Side-chain replacements in a minibinder against lipopolysaccharide cholinephosphotransferase

The target was a bacterial lipopolysaccharide cholinephosphotransferase, with this sequence: MLNIKLELPEGFLEEEERDGYLVSAEMKKIWAVELDLLNEFMRVCKEHDIRWFADGGTILGAIRHNGMIPWDDDIDVCMYREDYEKLCEIAPSAFKAPYFFQTEETDRGSMRGHAQLRNSSTTGMLKMEDKRHVLYNQGIFLDIFPLDDLPEEQEERAHYMSDCFKTLLDAREYTYFWENMYRRTGLKGFVKNIITTLRHVYDFKNPIYEDFKKKCVKYQNTNTPLFGKVMFRYREKLVLKKAWFSDVTYHKFEMLEIPLPNGYEDFLNQFYGNWKEFVIGGGAHGGVFFDPEKSYLEYVHEDRYDRFIKKVDRRRG

The binder began as: RLFFFPKPVSEESFIKAMTVAEYYLFNEKSEEEVKKDVKELFKKEGESEEALLFMNFIISLVFKR

A model of the two together, with the target as the first chain:
Amino acid sequence: MLNIKLELPEGFLEEEERDGYLVSAEMKKIWAVELDLLNEFMRVCKEHDIRWFADGGTILGAIRHNGMIPWDDDIDVCMYREDYEKLCEIAPSAFKAPYFFQTEETDRGSMRGHAQLRNSSTTGMLKMEDKRHVLYNQGIFLDIFPLDDLPEEQEERAHYMSDCFKTLLDAREYTYFWENMYRRTGLKGFVKNIITTLRHVYDFKNPIYEDFKKKCVKYQNTNTPLFGKVMFRYREKLVLKKAWFSDVTYHKFEMLEIPLPNGYEDFLNQFYGNWKEFVIGGGAHGGVFFDPEKSYLEYVHEDRYDRFIKKVDRRRG
Amino acid sequence: RLFFFPKPVSEESFIKAMTVAEYYLFNEKSEEEVKKDVKELFKKEGESEEALLFMNFIISLVFKR
Repeated sequence: MLNIKLELPEGFLEEEERDGYLVSAEMKKIWAVELDLLNEFMRVCKEHDIRWFADGGTILGAIRHNGMIPWDDDIDVCMYREDYEKLCEIAPSAFKAPYFFQTEETDRGSMRGHAQLRNSSTTGMLKMEDKRHVLYNQGIFLDIFPLDDLPEEQEERAHYMSDCFKTLLDAREYTYFWENMYRRTGLKGFVKNIITTLRHVYDFKNPIYEDFKKKCVKYQNTNTPLFGKVMFRYREKLVLKKAWFSDVTYHKFEMLEIPLPNGYEDFLNQFYGNWKEFVIGGGAHGGVFFDPEKSYLEYVHEDRYDRFIKKVDRRRG
Repeated sequence: RLFFFPKPVSEESFIKAMTVAEYYLFNEKSEEEVKKDVKELFKKEGESEEALLFMNFIISLVFKR
């Protein structure tokens, strides 16, 4: 039984062939949890007059399939930076269990550069993450991306976006702080360990991640016509025109209606080229272990850390 | 011979214990709760009494910042 609020159409959870691809009943359950997360996100944004848009493959899915791309396992949304910040301010109080709004400020350690809305009663674990080293919420998630202003000059833009991404990668390397502390030796190492540990725990901030966050807004208020996601490796196709996002076109997406940027055709042409043709396997599943019916806490039970994770998470919801 | 600090605790156990301590501190849980959980962890891992005393000292520094 799925722990979701969304009412599903009759037969939605059944195995189904869509556009020549067999979507398993288990994948349908994963979709249902993600659509429920999207619906909850939409509810909160509407209540607080927060603007947002479908993003990436969610735009393509809406236009081409009236829903999920059959071989996809995720839903993405994006927001202007200012709307994203409004959401971050109200989200910890607006979302209730099993929903959890995850940022570095609400759930330390992931350093993704963007928010996720999670269902804590489910499992969506990235295979690249070592379960024994992470304590944050690992429920099935909806990705929520801020769009940040970009400089108009192409070489400056390429350097800026590359620097943002490198800084984010460096921040993730900071997660090895305790390994580095352990490995320092000698009297100087002992003294340095005391100093750096006290600085590290003073305000619970990763200083490199804080620098990344400052960089994200470097070109804010420069009246640039360009924005994009700066938490990914630079590719010029990631550069978007604000004109494409000046208004919305609502479109069916499974049992929901979602706002597409009014320039969605230009977006799709840039990202996907000949997007009307199906490329099965182009967005292949990878890197996520899903269980739509069991909490990530049940899968972390088999690791020695997992007892204390359960104690902490029960308090958070 | 002076202050060669081979730690009395394994690297894996140290990292696990500090991860617990940091997360509990972030979530405003007590120092005593951390030390209790670390003691249980170290018992299961076969860590020595010296390892536990070392970790309790470090945890105390973290919580008394």

All structures and binding effects described here came from computation, and none was measured.

1. The first mutant changed the binder's Y to E at position 23, L to Q at 25 and V to T at 62. Y23, in helix 1, had hydrogen-bonded to the target's D107, R316 and L135 backbone while resting on L135 and V312. L25 lay against target V201 and F204, and V62, in helix 3, against V201. Relative to the starting design, the mutant was predicted to destabilize the complex. It had no reliable placement, plausibly because polar groups now faced largely hydrophobic surface.

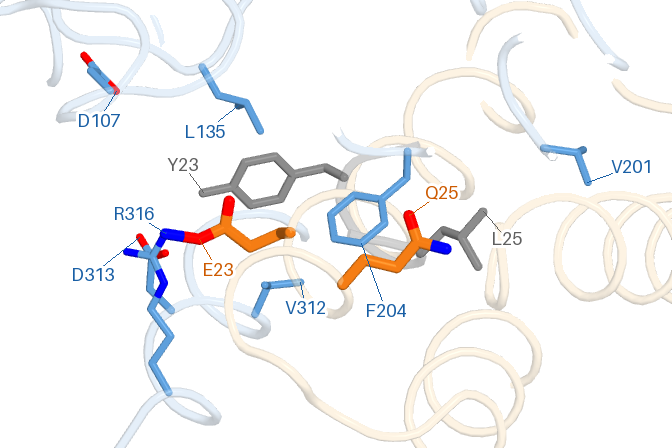
Y to E at 23 and L to Q at 25 near target L135, V201, F204 and R316, with old side chains in gray, new ones in orange and target residues in blue. Throughout, dashed lines are the polar contacts of just the one model drawn; some don't hold up in repeat predictions, and the text doesn't count them.

2. Next came E to Y at position 22 and R to S at 65. E22, in helix 1, had packed against and hydrogen-bonded to target W178 and H200, while the terminal R65 touched V201 and bonded to its backbone. The pair came out behind in the prediction, with an uncertain binding mode. Tyrosine may have been too bulky for the carboxylate's site, and serine too short to stand in for arginine.

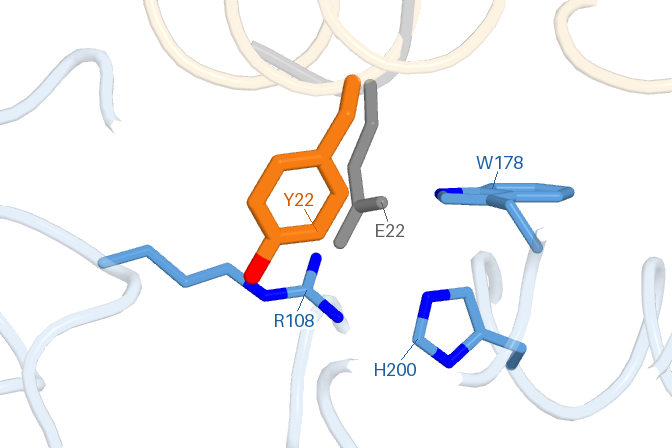
E to Y at 22, overlaid on the earlier design's pose, with target R108, W178 and H200.

3. R to M at position 1 was combined with V to L at 20. R1 had no lasting hold on the target, whereas V20, in helix 1, met its Y305 and F308. This mutant was predicted to stabilize the complex and became the working design. M1 stayed free, L20 touched only F308, and binder Y23 lost its bond to target D107. Leucine favors helices more than valine does, which may have helped, but the contacts did not explain the gain.

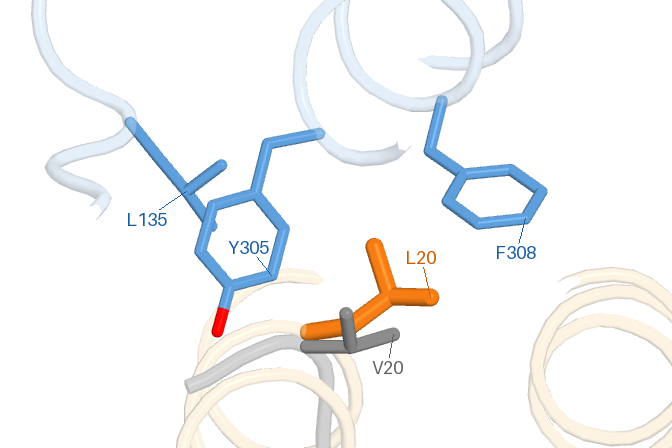
V to L at 20 beside target L135, Y305 and F308.

4. The replacements were L to F at position 2, which had grazed target F190 from the N-terminal loop, and V to L at 62, which had rested on V201. The prediction put this mutant behind the working design. F2 found no stable partner, and L62 kept V201. Elsewhere, binder I15, K16 and K29 lost interactions with target W178, Y305 and V312, respectively, suggesting that the added bulk disturbed the fit.

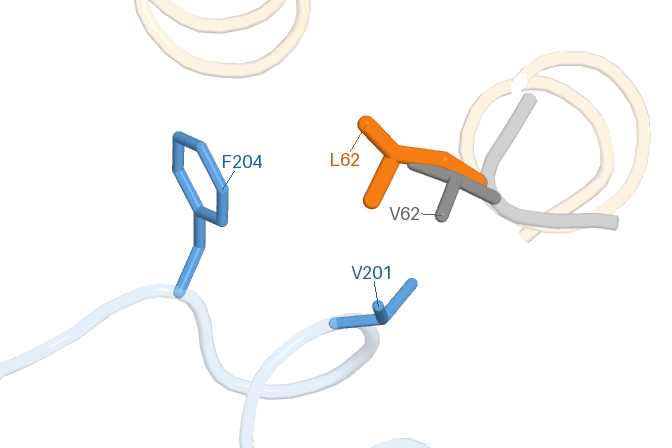
V to L at 62 beside target V201 and F204.

5. This mutant carried E to P at position 12, I to L at 15 and D to N at 37. On the target, E12 had brushed H133, I15 had packed against W178 and E179, and D37, in helix 2, had touched F308 and formed a salt bridge with K311. Together they were predicted to destabilize the complex. L15 added H133 to its partners, but P12 and N37 made no sustained contact, and binder K16, E22 and Y24 each gave up an interaction. Neutralizing D37 was a likely cost, though proline could also have strained helix 1.

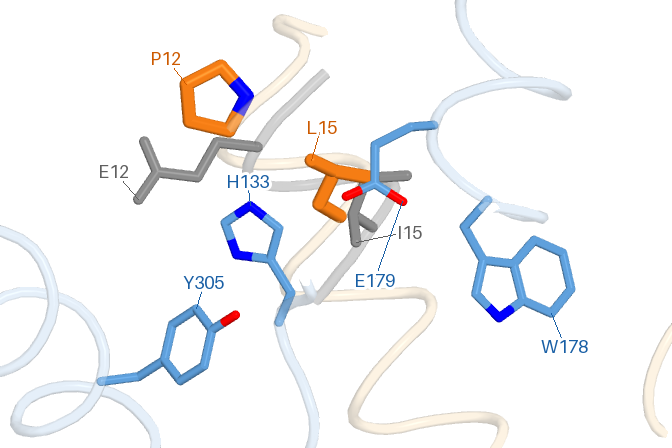
I to L at 15 and E to P at 12, with target H133, W178, E179 and Y305.

6. L to M at position 2 accompanied M to A at 18 and E to R at 22. L2 had skimmed target F190, and M18, in helix 1, had covered W178. In the working design, E22 paired with target R108, hydrogen-bonded to W178 and H200, and lay against H200 and F204. The mutant came out far behind in the prediction and could not be placed with confidence. Arginine would have set like charge against R108, while alanine probably left W178 poorly covered.

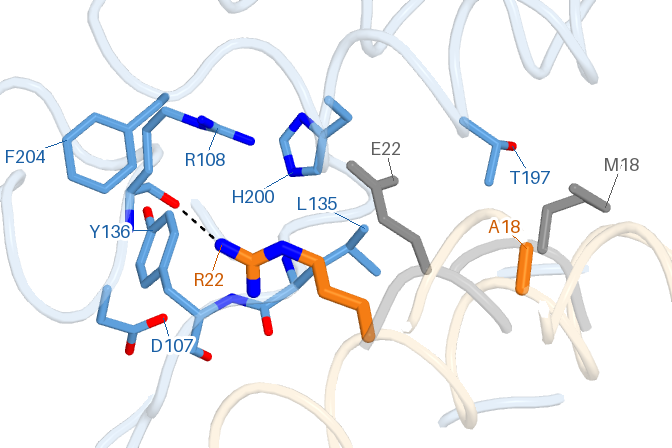
E to R at 22 and M to A at 18, with target residues including R108, L135, H200 and F204.

7. Here the binder received E to D at position 12, E to G at 28 and I to L at 58. E12 had only just reached target H133, and neither E28, in a loop, nor I58, in helix 3, engaged the target steadily. The combination was predicted to stabilize the complex greatly, and all of it passed into the working design. D12 hydrogen-bonded to H133, while G28 and L58 stayed out of contact. Binder I15 gained target H133, F26 gained F204, and V62 exchanged V201 for W178, although E45 lost a salt bridge to R304. The shorter acid probably suited the histidine's position, but the other replacements could have helped by adjusting the binder's fold.

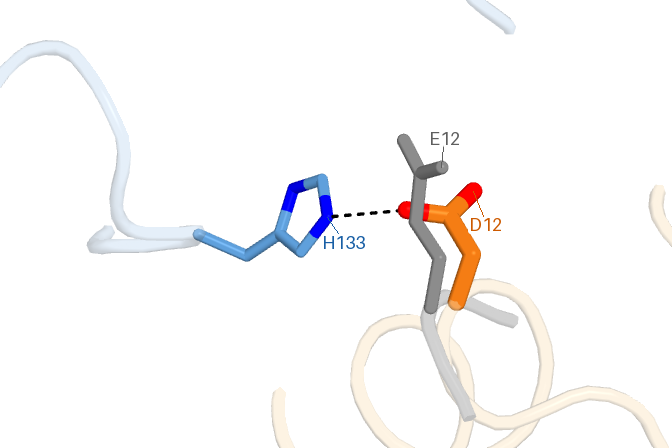
E to D at 12 beside target H133.

8. K to E at position 16 and T to D at 19 both fell in helix 1, where K16 had leaned on target H133 and Y305, and T19 on L135. A large destabilization was predicted, and no dependable pose emerged. Pressing a carboxylate against leucine would have cost its hydration with little in return, and glutamate may have replaced lysine's long aliphatic stem poorly.

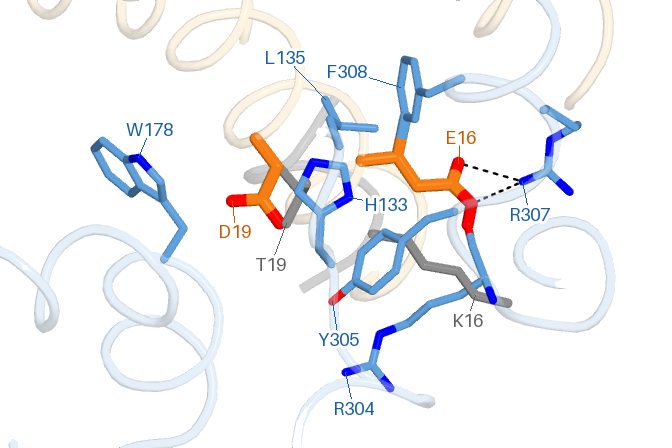
K to E at 16 and T to D at 19, with target residues including H133, L135 and Y305.

9. The next mutant had E to V at position 11, Y to I at 24 and L to D at 41. E11, early in helix 1, had packed against target Y182 and R183, with a backbone hydrogen bond to the former and a salt bridge to the latter. Y24 had touched target V312, and L41, in helix 2, had glanced off R304. It fell far behind in the prediction, its docking unresolved. Valine could not keep the salt bridge, and aspartate at a scarcely interacting leucine position may have unsettled the binder itself.

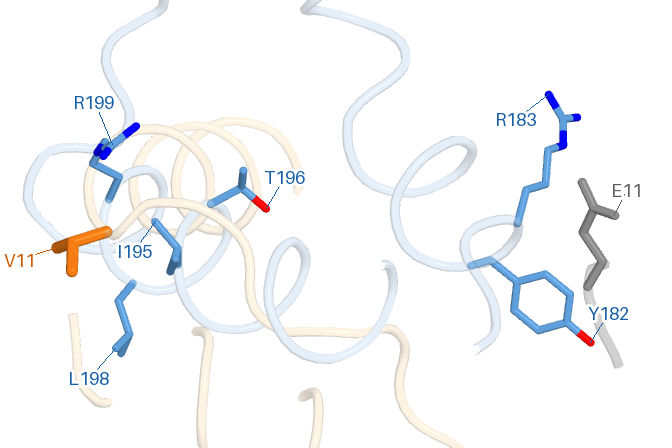
E to V at 11, overlaid on the earlier design's pose, with target residues including Y182 and R183.

10. E to K at position 11 was tried with I to V at 15 and E to S at 22. The glutamates had paired with target R183 and R108, respectively, and I15 had sat against H133, W178 and E179. These replacements were predicted to destabilize the complex severely, leaving no trustworthy model of it. Removing both acids, and putting a positive charge by R183, seemed the likeliest cause, though the smaller valine may have contributed.

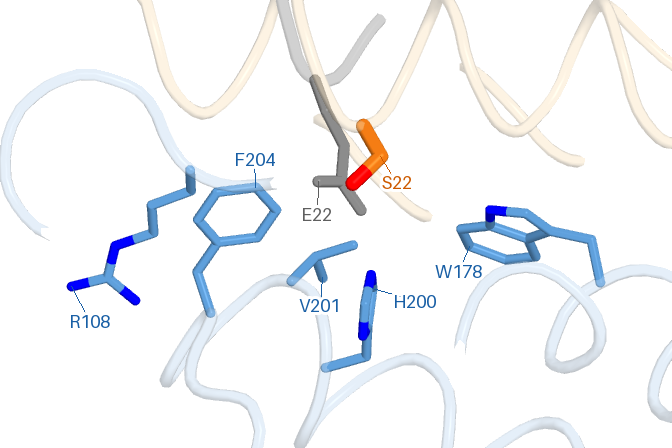
E to S at 22 among target R108, W178, H200, V201 and F204.

11. E to I at position 22 was paired with E to M at 40. E22 had bonded to target R108, W178 and H200, and E40, in helix 2, had formed a salt bridge with R307. In the prediction this mutant trailed by a wide margin, and its position was uncertain. Hydrophobic side chains presumably left those charged and polar groups without partners.

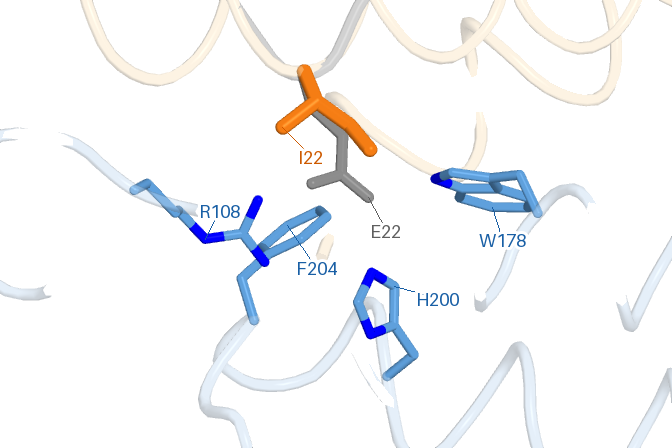
E to I at 22, overlaid on the earlier design's pose, with target R108, W178, H200 and F204.

12. This mutant made V to I at position 9, T to S at 19 and V to L at 62. V9 had bonded through its loop backbone to target Y182, T19 had rested on L135, and V62 on W178 and F204. Conservative as they were, the changes were predicted to destabilize the complex strongly. The binder shifted, with I9 keeping its bond, S19 only grazing L135 and W178, and L62 lying on V201 and F204. Some contacts formed elsewhere, but binder D12 lost its bond to H133. The fit may have depended on exact side-chain size at 19 or 62.

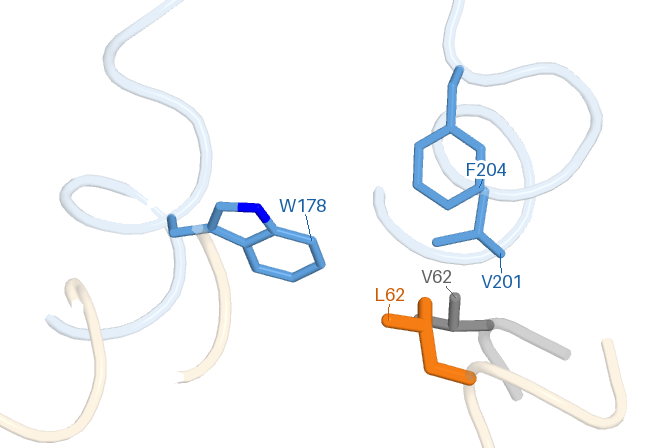
V to L at 62 with target W178, V201 and F204.

13. T to L at position 19 came with F to L at 26 and K to Q at 44. T19 had touched target L135, F26 had spanned R108 and F204 from the end of helix 1, and K44, in helix 2, had barely reached D303. The result came out far behind in the prediction. L19 added W178 and Q44 hydrogen-bonded to R307, but L26 kept only F204. Binder Y23 also left L135, and V62 left W178 and F204. Losing the aromatic ring against R108, or crowding at 19, may have outweighed the new contacts.

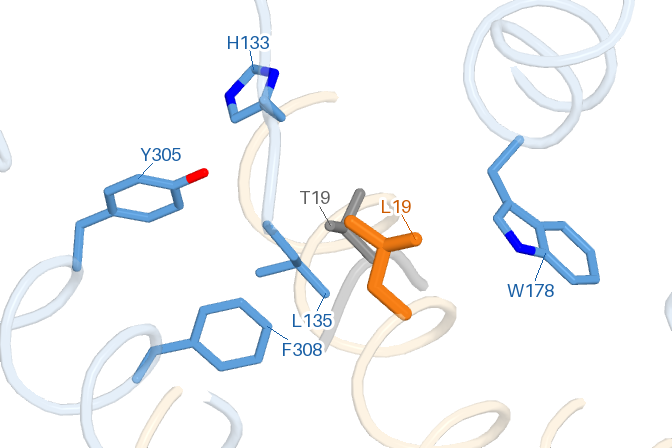
T to L at 19, with target H133, L135, W178, Y305 and F308.

14. Y to L at position 24 and E to Q at 40 replaced residues that had, respectively, packed on target V312 and paired with R307. The complex was predicted to be much less stable. Neither new side chain held the target, and the binder moved, bringing its V62 onto target T197 and F63 onto W178 and V201. Leucine perhaps lacked tyrosine's reach, and glutamine lacked the charge for the salt bridge.

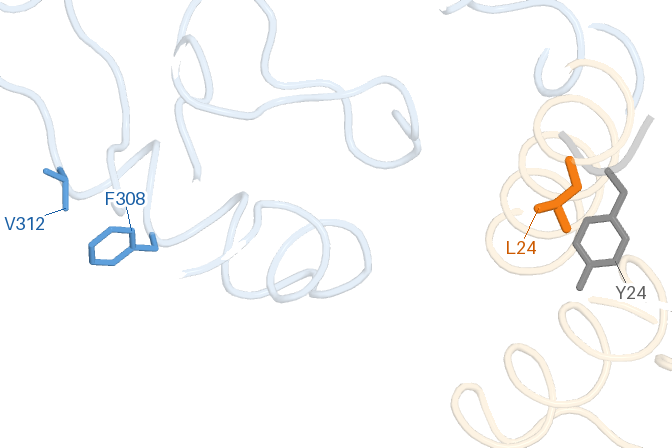
Y to L at 24 beside target F308 and V312.

15. Helix 1 took M to Y at position 18, T to V at 19 and E to D at 22. M18 had packed against target W178, T19 against L135, and E22 had linked R108, W178 and H200. The prediction placed this mutant far behind, with no convincing orientation. Aspartate kept the charge but may have fallen short of those partners; a rigid ring at 18 or the missing hydroxyl at 19 could also have been responsible.

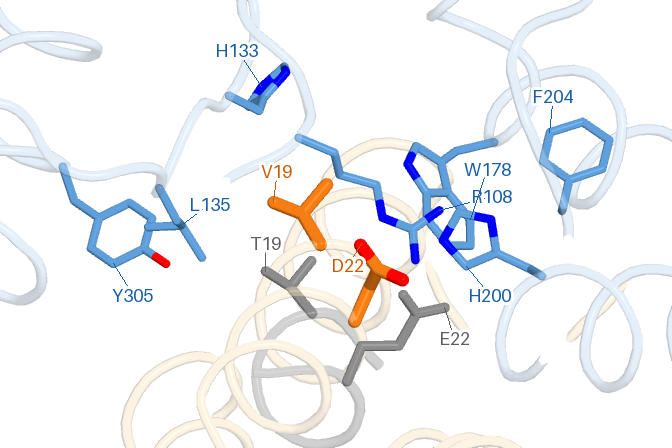
E to D at 22 and T to V at 19, with target residues including R108, L135, W178 and H200.

16. D to N at position 12 joined F to L at 14. D12 had hydrogen-bonded to target H133, and F14, in helix 1, had nestled against W178, M181 and Y182. The pair was predicted to destabilize the complex substantially. N12 lost H133, L14 kept only M181 and Y182, and binder V62 also came away from W178. The amide was probably a poorer acceptor than the carboxylate, and leucine too small to span the aromatic patch.

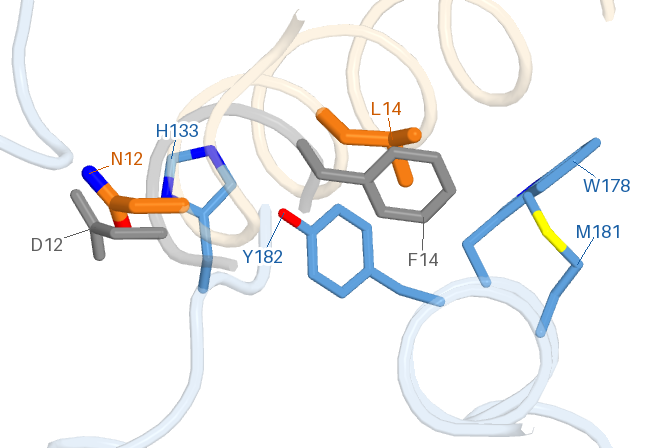
F to L at 14 and D to N at 12, with target H133, W178, M181 and Y182.

The best design was mutant 7, which came out far ahead of the start in the prediction and had a confidently modelled interface. It carried M1, D12, L20, G28 and L58: MLFFFPKPVSEDSFIKAMTLAEYYLFNGKSEEEVKKDVKELFKKEGESEEALLFMNFLISLVFKR

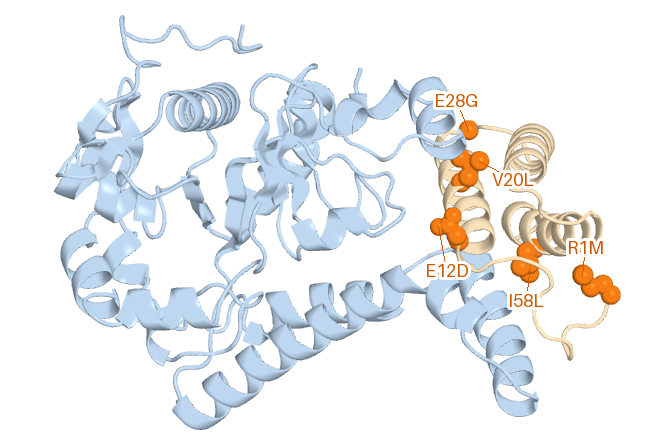
The final complex, with the target in pale blue, the binder in pale orange and side chains that differ from the start as orange spheres.

Because replacements always came in groups, the preferences at single positions remained inferences. The predictions favored an interface carried by binder helix 1, with F14, I15 and M18 covering target W178, a small threonine at 19 against L135, and leucine at 20 against F308. Further along, they favored tyrosines at 23 and 24 by target V312, and hydrophobic L25, F26 and V62 around F204.

Around that packing, the predictions favored acids matched to target partners: E11 with R183, D12 with H133, E22 with R108, W178 and H200, D37 with K311, and E40 with R307. They argued against neutralizing or reversing those charges, putting polar groups on the hydrophobic patches, trimming the aromatic residues, or enlarging V62. Every mutant that altered T19 or E22 came out behind, even when the new side chain closely resembled the old.